Editing a nanobody against a DUF6383 domain-containing protein

The surface this nanobody covers is built mostly from beta strands, with a short helical stretch and loops at its borders. It offers aromatic side chains, several glutamates and backbone groups available for hydrogen bonding. It belongs to a DUF6383 domain-containing protein from Bacteroidota, and the sequence used here may be one domain of that protein. All structures and binding effects below are computed predictions, with no experimental measurement behind them.

Target sequence: MLGGSVVTSEVKISPTTGLSTLAAEGIYVWGERGEISIEIPDSASERTAHIYNVSGMLARTLSLQGTEGQVAVPAGIYIVRIGTAIEKVVVR

Starting nanobody: QVQLVETGGGLVQPGGSLRLSCTASGFTFSYGPMNWVRQAPGKGLEWLSRISGSGNSAKYADSVKGRFTISRDNAKNTLYLQMNSLQPDDTAVYFCARPGRGASYSDYGAYSWGQGTQVTVSS

The two are predicted to dock like this:
Amino acid sequence: MLGGSVVTSEVKISPTTGLSTLAAEGIYVWGERGEISIEIPDSASERTAHIYNVSGMLARTLSLQGTEGQVAVPAGIYIVRIGTAIEKVVVR
Amino acid sequence: QVQLVETGGGLVQPGGSLRLSCTASGFTFSYGPMNWVRQAPGKGLEWLSRISGSGNSAKYADSVKGRFTISRDNAKNTLYLQMNSLQPDDTAVYFCARPGRGASYSDYGAYSWGQGTQVTVSS
């Protein structure tokens, strides 16, 4: 899960958004201005998100105490991994 | 099929109030945030507010902060916007919208949209 191998090996070229919609019901990840927001269901066993930048480096880790969390990041493109969900997120 | 249907628009005088509703079907409503967005005549889309899936946190654009309140009733699959102190500049079509997973708040091509409800503020 380190570096660019997570980004390149786990993301199918054609259906990137399709990978996220079927993998994790109740896990929702989106970009806001200057931050990434994450929601998970109450029943989620995995509560730690790993956030990678376009270079494949880990930029942030967020451990959710409840069902919602946010983390400040510079504008850019990120890959967020939490449980079975892997999401490309644009932050402006 | 994801469906979002807005109701509650109408004609109101300046200083008046309206409550918009958005009924949702075709997805698990409590999973994920919901938004209100408006489009004034001849203008682009203006994001107004977002509420978390649980309803426990909300954000507002500066233009509506203090006047508008977003809420949701997950048992009724319904999103609300209470609009107070309405002014002519609030005249617009109001949409509820569900962001796509992984979308930024401004990537409206990745959202699901309702048909909108017209709000007209005029003396």
């Amino acid at each position: 899960m380190l570096g660019g191998s997570v980004v390149t090996s786990e993301v199918k070229i054609s259906p990137t958004t399709g990978l996220s919609t079927l993998a994790a019901e109740g896990i929702y990840v989106w970009g806001e201005r200057g931050e990434i927001s994450i929601e998970i269901p109450d029943s989620a066993s995995e509560r730690t998100a790993h956030i990678y930048n376009v270079s494949g480096m880990l930029a942030r880790t967020l451990s959710l105490q409840g069902t919602e969390g946010q983390v400040a990041v510079p504008a850019g493109i990120y890959i967020v991994r939490i449980g079975t969900a892997i999401e490309k997120v644009v932050v402006r | 099929q994801v469906q979002l249907v807005e109701t509650g628009g109408g004609l109101v005088q300046p200083g008046g109030s309206l409550r918009l509703s958005c009924t949702a079907s075709g997805f698990t409503f409590s999973y994920g945030p919901m938004n209100w967005v408006r489009q004034a005549p001849g203008k682009g889309l203006e994001w107004l507010s977002r509420i978390s899936g649980s309803g426990n946190s909300a954000k507002y654009a500066d233009s509506v902060k203090g006047r508008f309140t977003i809420s949701r009733d997950n048992a009724k699959n319904t999103l609300y916007l209470q609009m107070n102190s309405l002014q002519p500049d609030d005249t617009a079509v109001y949409f509820c919208a569900r962001p796509g997973r992984g979308a930024s708040y401004s990537d409206y091509g990745a959202y699901s949209w309702g048909q909108g409800t017209q709000v007209t503020v005029s003396s």

Numbering is sequential along each chain and follows no antibody scheme. At the start, the binder's CDR1 loop lies against target E25, G26, Y28 and W30. CDR2 faces target E32, E35, E39 and E68, while CDR3 pairs its backbone with target V29 and G31.

Every edit is in the binder. Each mutant is compared with the reference, the best design so far, and its edits are carried forward only if it becomes the new reference.

1. Binder S52, in CDR2, rests against target E68 and hydrogen bonds to it. What happens when S52R puts a long, positive side chain here? Result: The calculation favors the mutant, which becomes the reference. In a shifted pose, R52 lies against target W30, E39 and E68, forms a salt bridge with E39, and hydrogen bonds to Q70 and the backbone of I38 and G69. Arginine probably suits this acidic patch because it combines reach, charge and hydrogen bond donors.

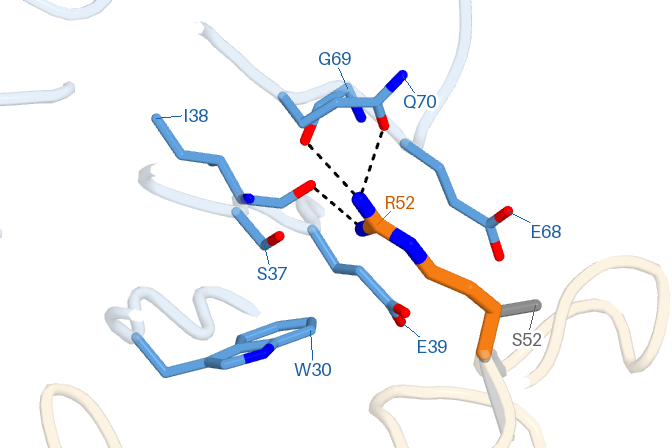
S52R near target W30, E39, E68 and Q70, with the old binder laid onto the new pose, the old side chain gray, the new one orange and target residues blue. In every panel, a dashed line is a polar contact in that particular model; the description keeps to bonds found in a majority of the models.

2. Binder S104, in CDR3, now has no lasting contact with the target. Does adding a negative charge through S104D matter? Result: The calculation has no real preference, and the reference stands. The pose shifts, but D104 only grazes target V90 and R92, apparently too lightly to make a difference.

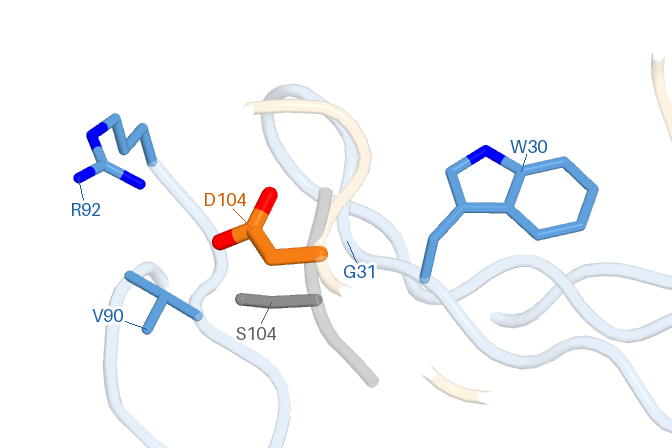
S104D beside target W30, G31, V90 and R92.

3. The backbone of binder G53 hydrogen bonds to target E39 and E68. How does G53A, which adds a methyl group, fare? Result: It is neither favored nor disfavored. As the pose adjusts, A53 keeps the bond to target E39 and loses the one to E68, suggesting that the latter is dispensable.

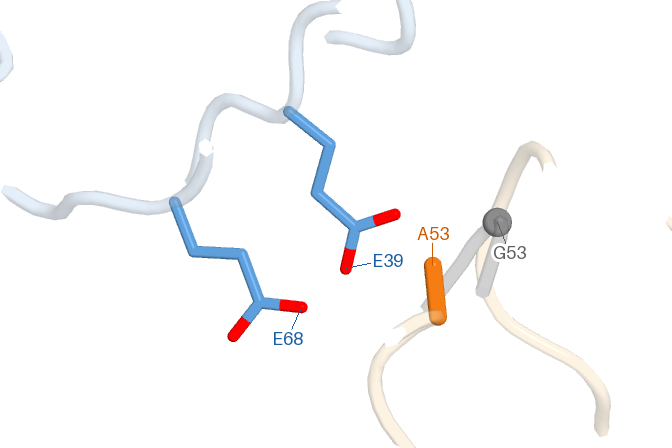
G53A with target E39 and E68.

4. Binder R52 holds a polar network around target E39, while binder S104 and A110 make no steady contact. What do R52L, S104D and A110S do together? Result: This mutant is disfavored by the calculation. L52 still lies against target W30, E39 and E68, and D104 meets target V90, but arginine's salt bridge and hydrogen bonds are gone. That loss is a plausible cause, though the combination cannot isolate it.

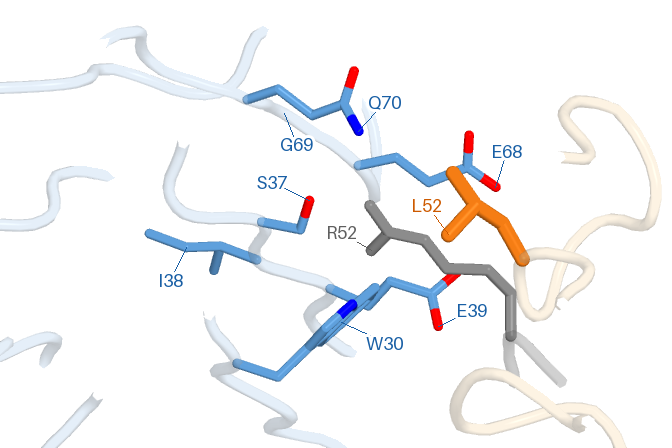
R52L among target W30, E39, E68 and Q70.

5. Binder G102 only brushes target V29, E87 and K88. What comes of adding a small polar side chain with G102S? Result: The mutant comes out about level with the reference. S102 touches target E87 and hydrogen bonds to it, and binder R101 gains a backbone bond to target V29 as the pose shifts. Added contacts need not improve predicted binding.

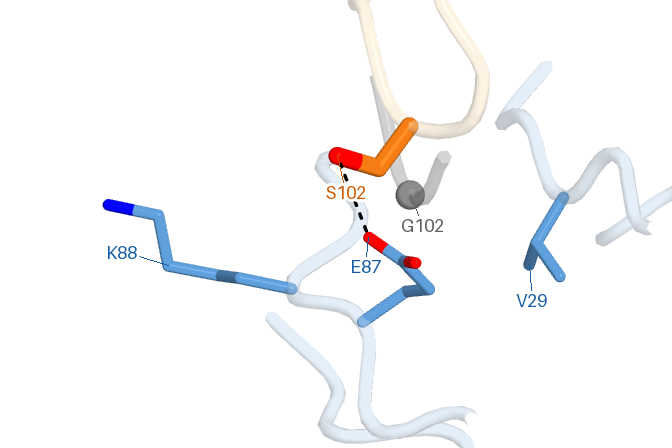
G102S near target V29, E87 and K88.

6. Binder Y31, in CDR1, lies across target E25, G26 and P41. How is the smaller ring of Y31H received? Result: The calculation disfavors it. H31 makes a backbone hydrogen bond to target Y28 in a shifted pose, but the earlier packing disappears. Tyrosine's larger ring probably covers this border of the site more fully.

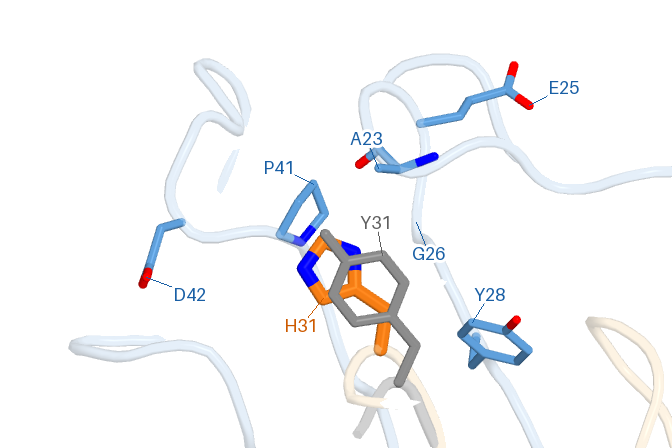
Y31H with target E25, G26, Y28 and P41.

7. Binder G32 bonds through its backbone to target E39. What follows when G32F gives it an aromatic side chain? Result: The mutant is strongly disfavored, and the calculation cannot place it reliably on the target. There are no contacts to interpret, but the position may need glycine's small size or backbone freedom.

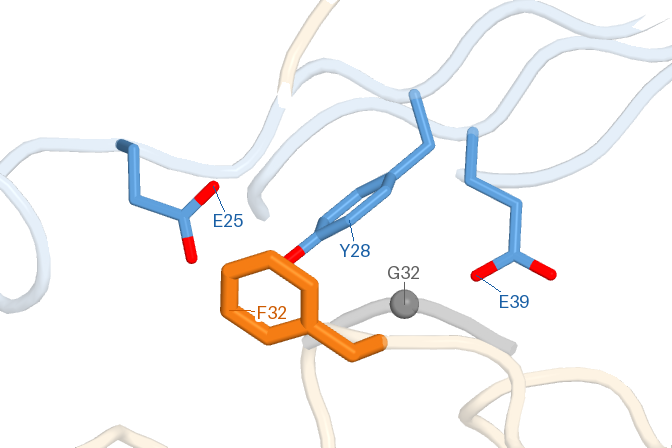
G32F laid onto the earlier design's pose, near target E25, Y28 and E39.

8. Binder Y31 covers target E25, G26 and P41, binder K59 forms salt bridges with target E32 and E35, and binder S104 has no steady partner. What is the joint effect of Y31I, K59R and S104H? Result: The combination is disfavored. I31 keeps target G26 and P41 but loses E25, R59 preserves the salt bridges, and H104 settles against target G31, E32 and V90 through R92. Lost packing on E25 echoes mutant 6, although no single edit can be blamed.

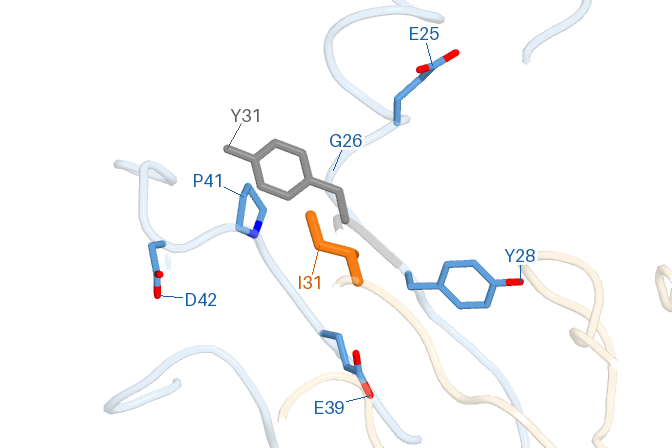
Y31I beside target E25, G26, Y28 and P41.

9. Binder P33 sits against target Y28 and W30, binder P99 also touches Y28, and the binder's G53 backbone bonds to target E39 and E68. How do the charged edits P33E, G53R and P99R fare together? Result: The calculation strongly disfavors them and finds no dependable pose. Charges may disrupt packing on the aromatic patch, or the loops may change shape, but the causes cannot be separated.

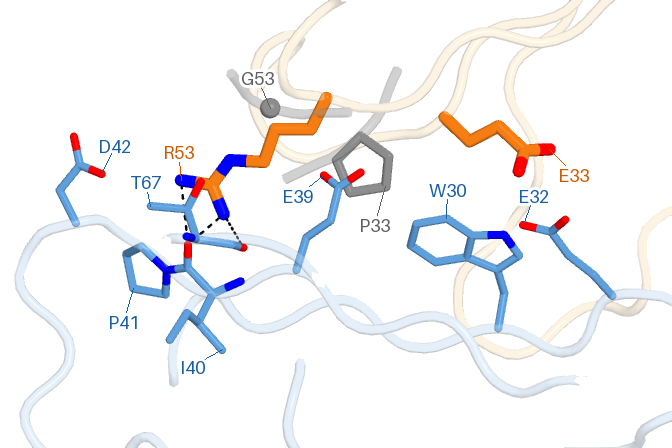
G53R and P33E near target W30, E32, E39 and P41.

10. Binder P99 touches target Y28, while binder S104 and A110 lack stable contacts. What happens with P99L, S104D and A110S? Result: The mutant is strongly favored, and all three edits enter the reference. In a shifted pose, L99 lies against target W30 and bonds through its backbone to Y28, which binder R98 and R101 now also touch. D104 meets target V90 and R92 and hydrogen bonds to the R92 backbone, while S110 still has no steady partner. Replacing proline frees a backbone NH and may let CDR3 settle differently. S104D alone changed little, but neither of the other edits is tested alone, so the credit belongs to the set.

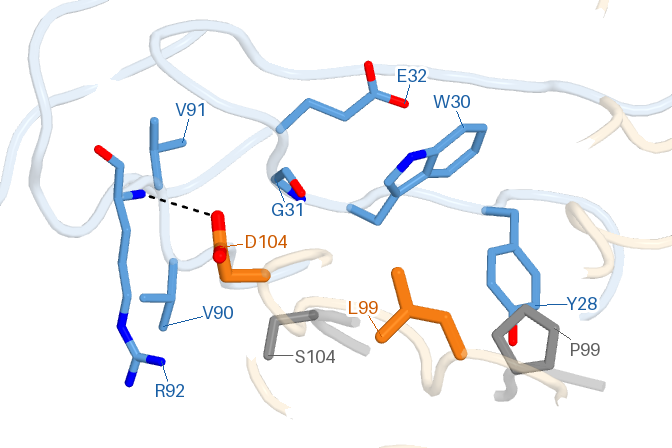
S104D and P99L with target Y28, W30, V90 and R92.

11. Binder A58, in CDR2, makes no sustained contact with the target. Does A58T change anything? Result: The calculation favors this edit, and it joins the reference. T58 has no steady target contact either, although binder D104 now also touches target G31 and V91. The effect may be indirect; the contacts at position 58 do not explain it.

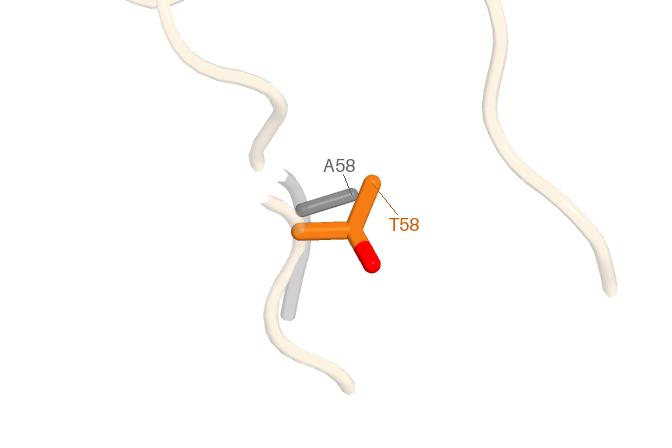
A58T, with no target residue close enough to be drawn.

12. Binder L99 touches target W30 and bonds through its backbone to target Y28. What does moving the side chain's branch point with L99I do? Result: Neither version is clearly favored, so leucine stays. I99 makes the same contacts, suggesting that either aliphatic shape fits beside the tryptophan.

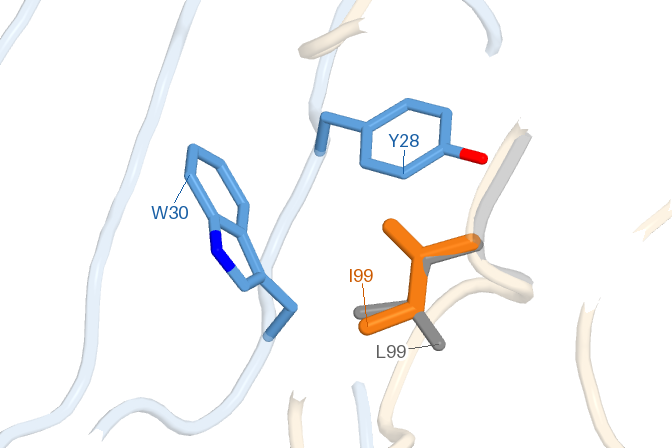
L99I next to target Y28 and W30.

13. Binder A103 pairs backbone to backbone with target G31. How does the larger side chain of A103L fare? Result: It is strongly disfavored by the calculation. The pose shifts and L103 touches target S14 instead. The bond to G31 is lost, along with those from binder L99 to target Y28 and binder G102 to target V29. Leucine is probably too bulky for this close pairing of backbones.

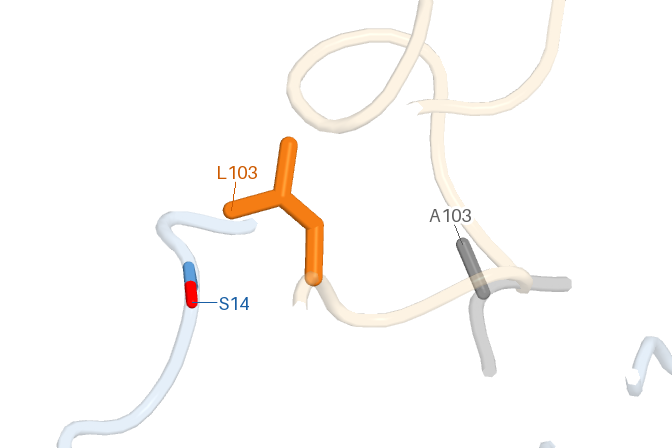
A103L and target S14, with the old binder laid onto the new pose.

14. Binder D104 lies against target G31, V90, V91 and R92 and hydrogen bonds to the R92 backbone. What is the effect of D104M, with its flexible, nonpolar side chain? Result: The calculation strongly disfavors the mutant. The binder adopts a different pose in which M104 has no lasting contact. Although serine and aspartate were comparable earlier, the present loop arrangement may depend on a short polar residue here.

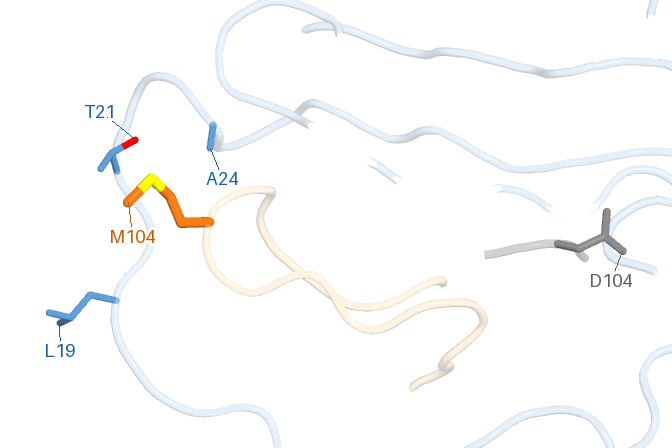
D104M with target L19, T21 and A24, the old binder laid onto the new pose.

15. Binder R101 rests on target Y28 and hydrogen bonds to the backbone of target E25 and I27. Does exchanging one positive residue for another through R101K matter? Result: The outcome is essentially unchanged, and arginine stays. K101 keeps these contacts and adds a bond to the target A24 backbone. Either long, positive side chain seems able to serve these carbonyl groups.

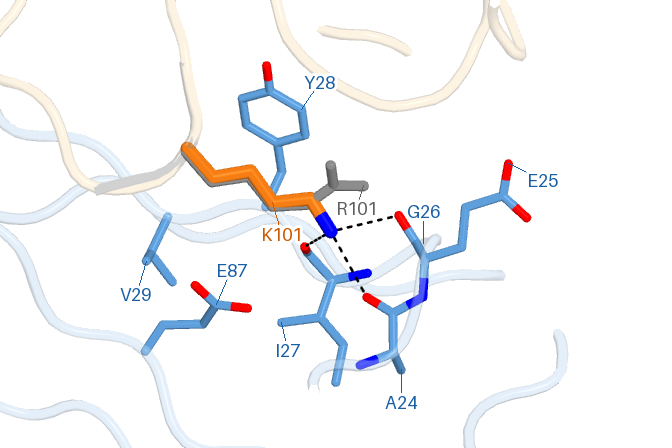
R101K among target A24, E25, I27 and Y28.

16. Binder G102 now pairs its backbone with target V29 and V90. What happens when G102W introduces an indole ring? Result: The mutant is disfavored by a wide margin. W102 lies against target A24, I27, A85 and E87 in a shifted pose, but the backbone pairing is lost, as is the bond from binder L99 to target Y28. Serine was tolerated in an earlier reference, so bulk is the likely problem.

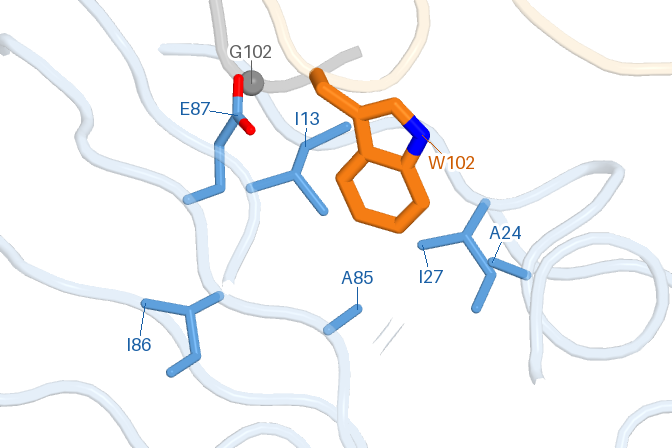
G102W near target A24, I27, A85 and E87, with the old binder laid onto the new pose.

17. Binder R52 touches target W30, E39 and E68, with polar bonds to target I38, E39, G69 and Q70. How does the aromatic edit R52W compare? Result: The calculation disfavors it. W52 keeps the packing but loses those polar bonds, and binder K59 loses its salt bridge to target E35. Together with the serine and leucine versions, this suggests that arginine's charge and hydrogen bonding matter beyond filling the space.

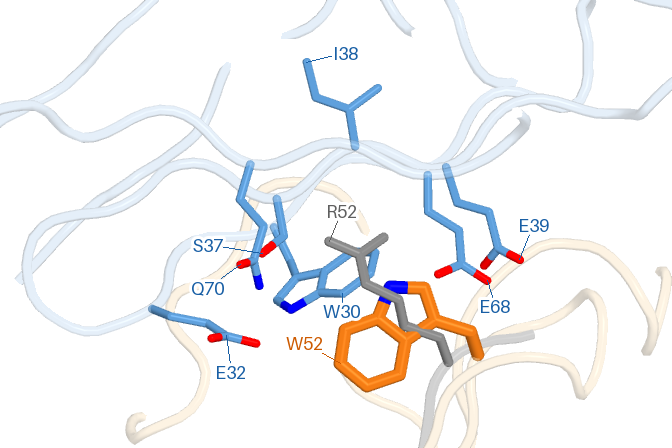
R52W among target W30, E39, E68 and Q70.

18. Binder D104 sits against target G31 and V90 through R92, bonded to the R92 backbone. What does the branched, nonpolar side chain of D104I do beside those valines? Result: This edit is strongly disfavored. The pose shifts, I104 merely skims target K88, and binder L99 and R101 lose contacts with target Y28. As with methionine, hydrophobicity appears unable to replace aspartate's polar interaction.

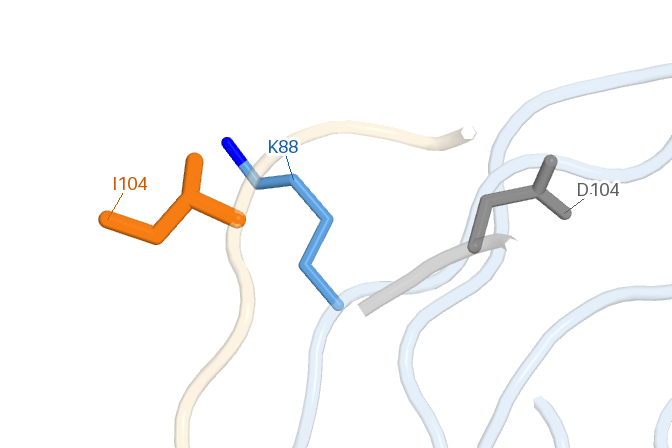
D104I and target K88, with the old binder laid onto the new pose.

19. Binder G53 bonds through its backbone to target E39. What comes of supplying a hydroxyl group with G53S? Result: The calculation rates the two about equally, and glycine stays. S53 adds a side-chain hydrogen bond to target E39 while binder G32 loses its own bond to that residue, so gain and loss may cancel.

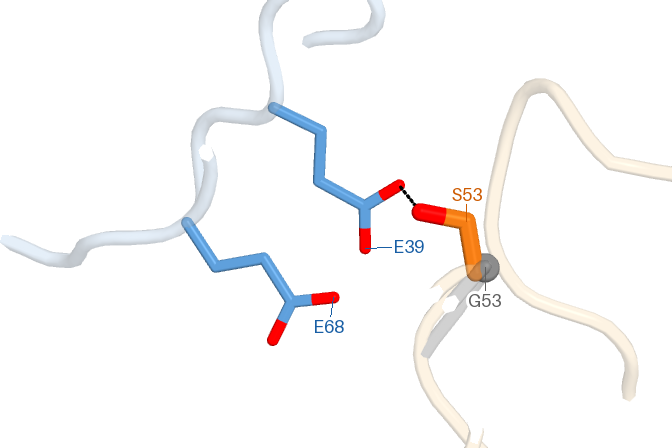
G53S beside target E39 and E68.

The best design overall is mutant 11, which carries S52R, A58T, P99L, S104D and A110S. The calculation strongly favors it over the starting nanobody and predicts its interface with confidence.

Final nanobody: QVQLVETGGGLVQPGGSLRLSCTASGFTFSYGPMNWVRQAPGKGLEWLSRIRGSGNSTKYADSVKGRFTISRDNAKNTLYLQMNSLQPDDTAVYFCARLGRGADYSDYGSYSWGQGTQVTVSS

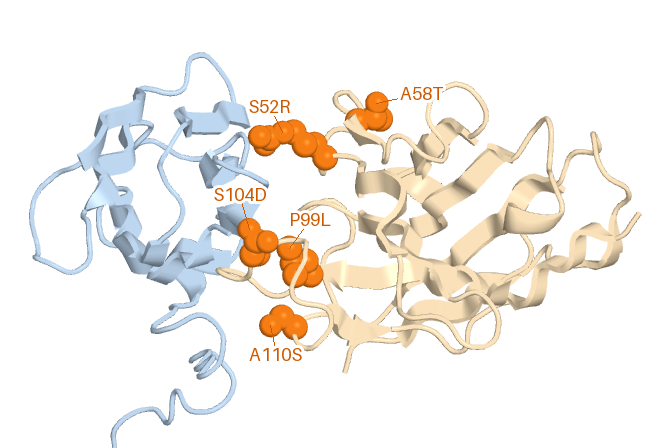
The whole final complex, with the target pale blue, the binder pale orange and the side chains that differ from the start shown as orange spheres.

The predictions favor a binder that meets this target's glutamates with positive charge. Arginine is the preferred residue among those tried at binder position 52, where it reaches target E39 and nearby backbone groups. Binder R50 and K59 pair with target E32, and K59 also with E35. Around target Y28 and W30, the favored design packs binder P33, R98, an aliphatic residue at 99 (leucine or isoleucine) and a long positive residue at 101 (arginine or lysine). Tyrosine at binder position 31 covers neighboring target E25 and G26.

The predictions also favor close backbone pairing between CDR3 and target V29, G31 and V90, with small residues at binder positions 102 and 103 and aspartate at 104. Glycine, alanine and serine all fit at binder position 53, and threonine is preferred to alanine at 58 for reasons the contacts leave open. By these calculations, the binder edits to avoid are bulky side chains at 32, 102 or 103, hydrophobic replacements at 52 or 104, histidine at 31, and charges introduced together at 33, 53 and 99.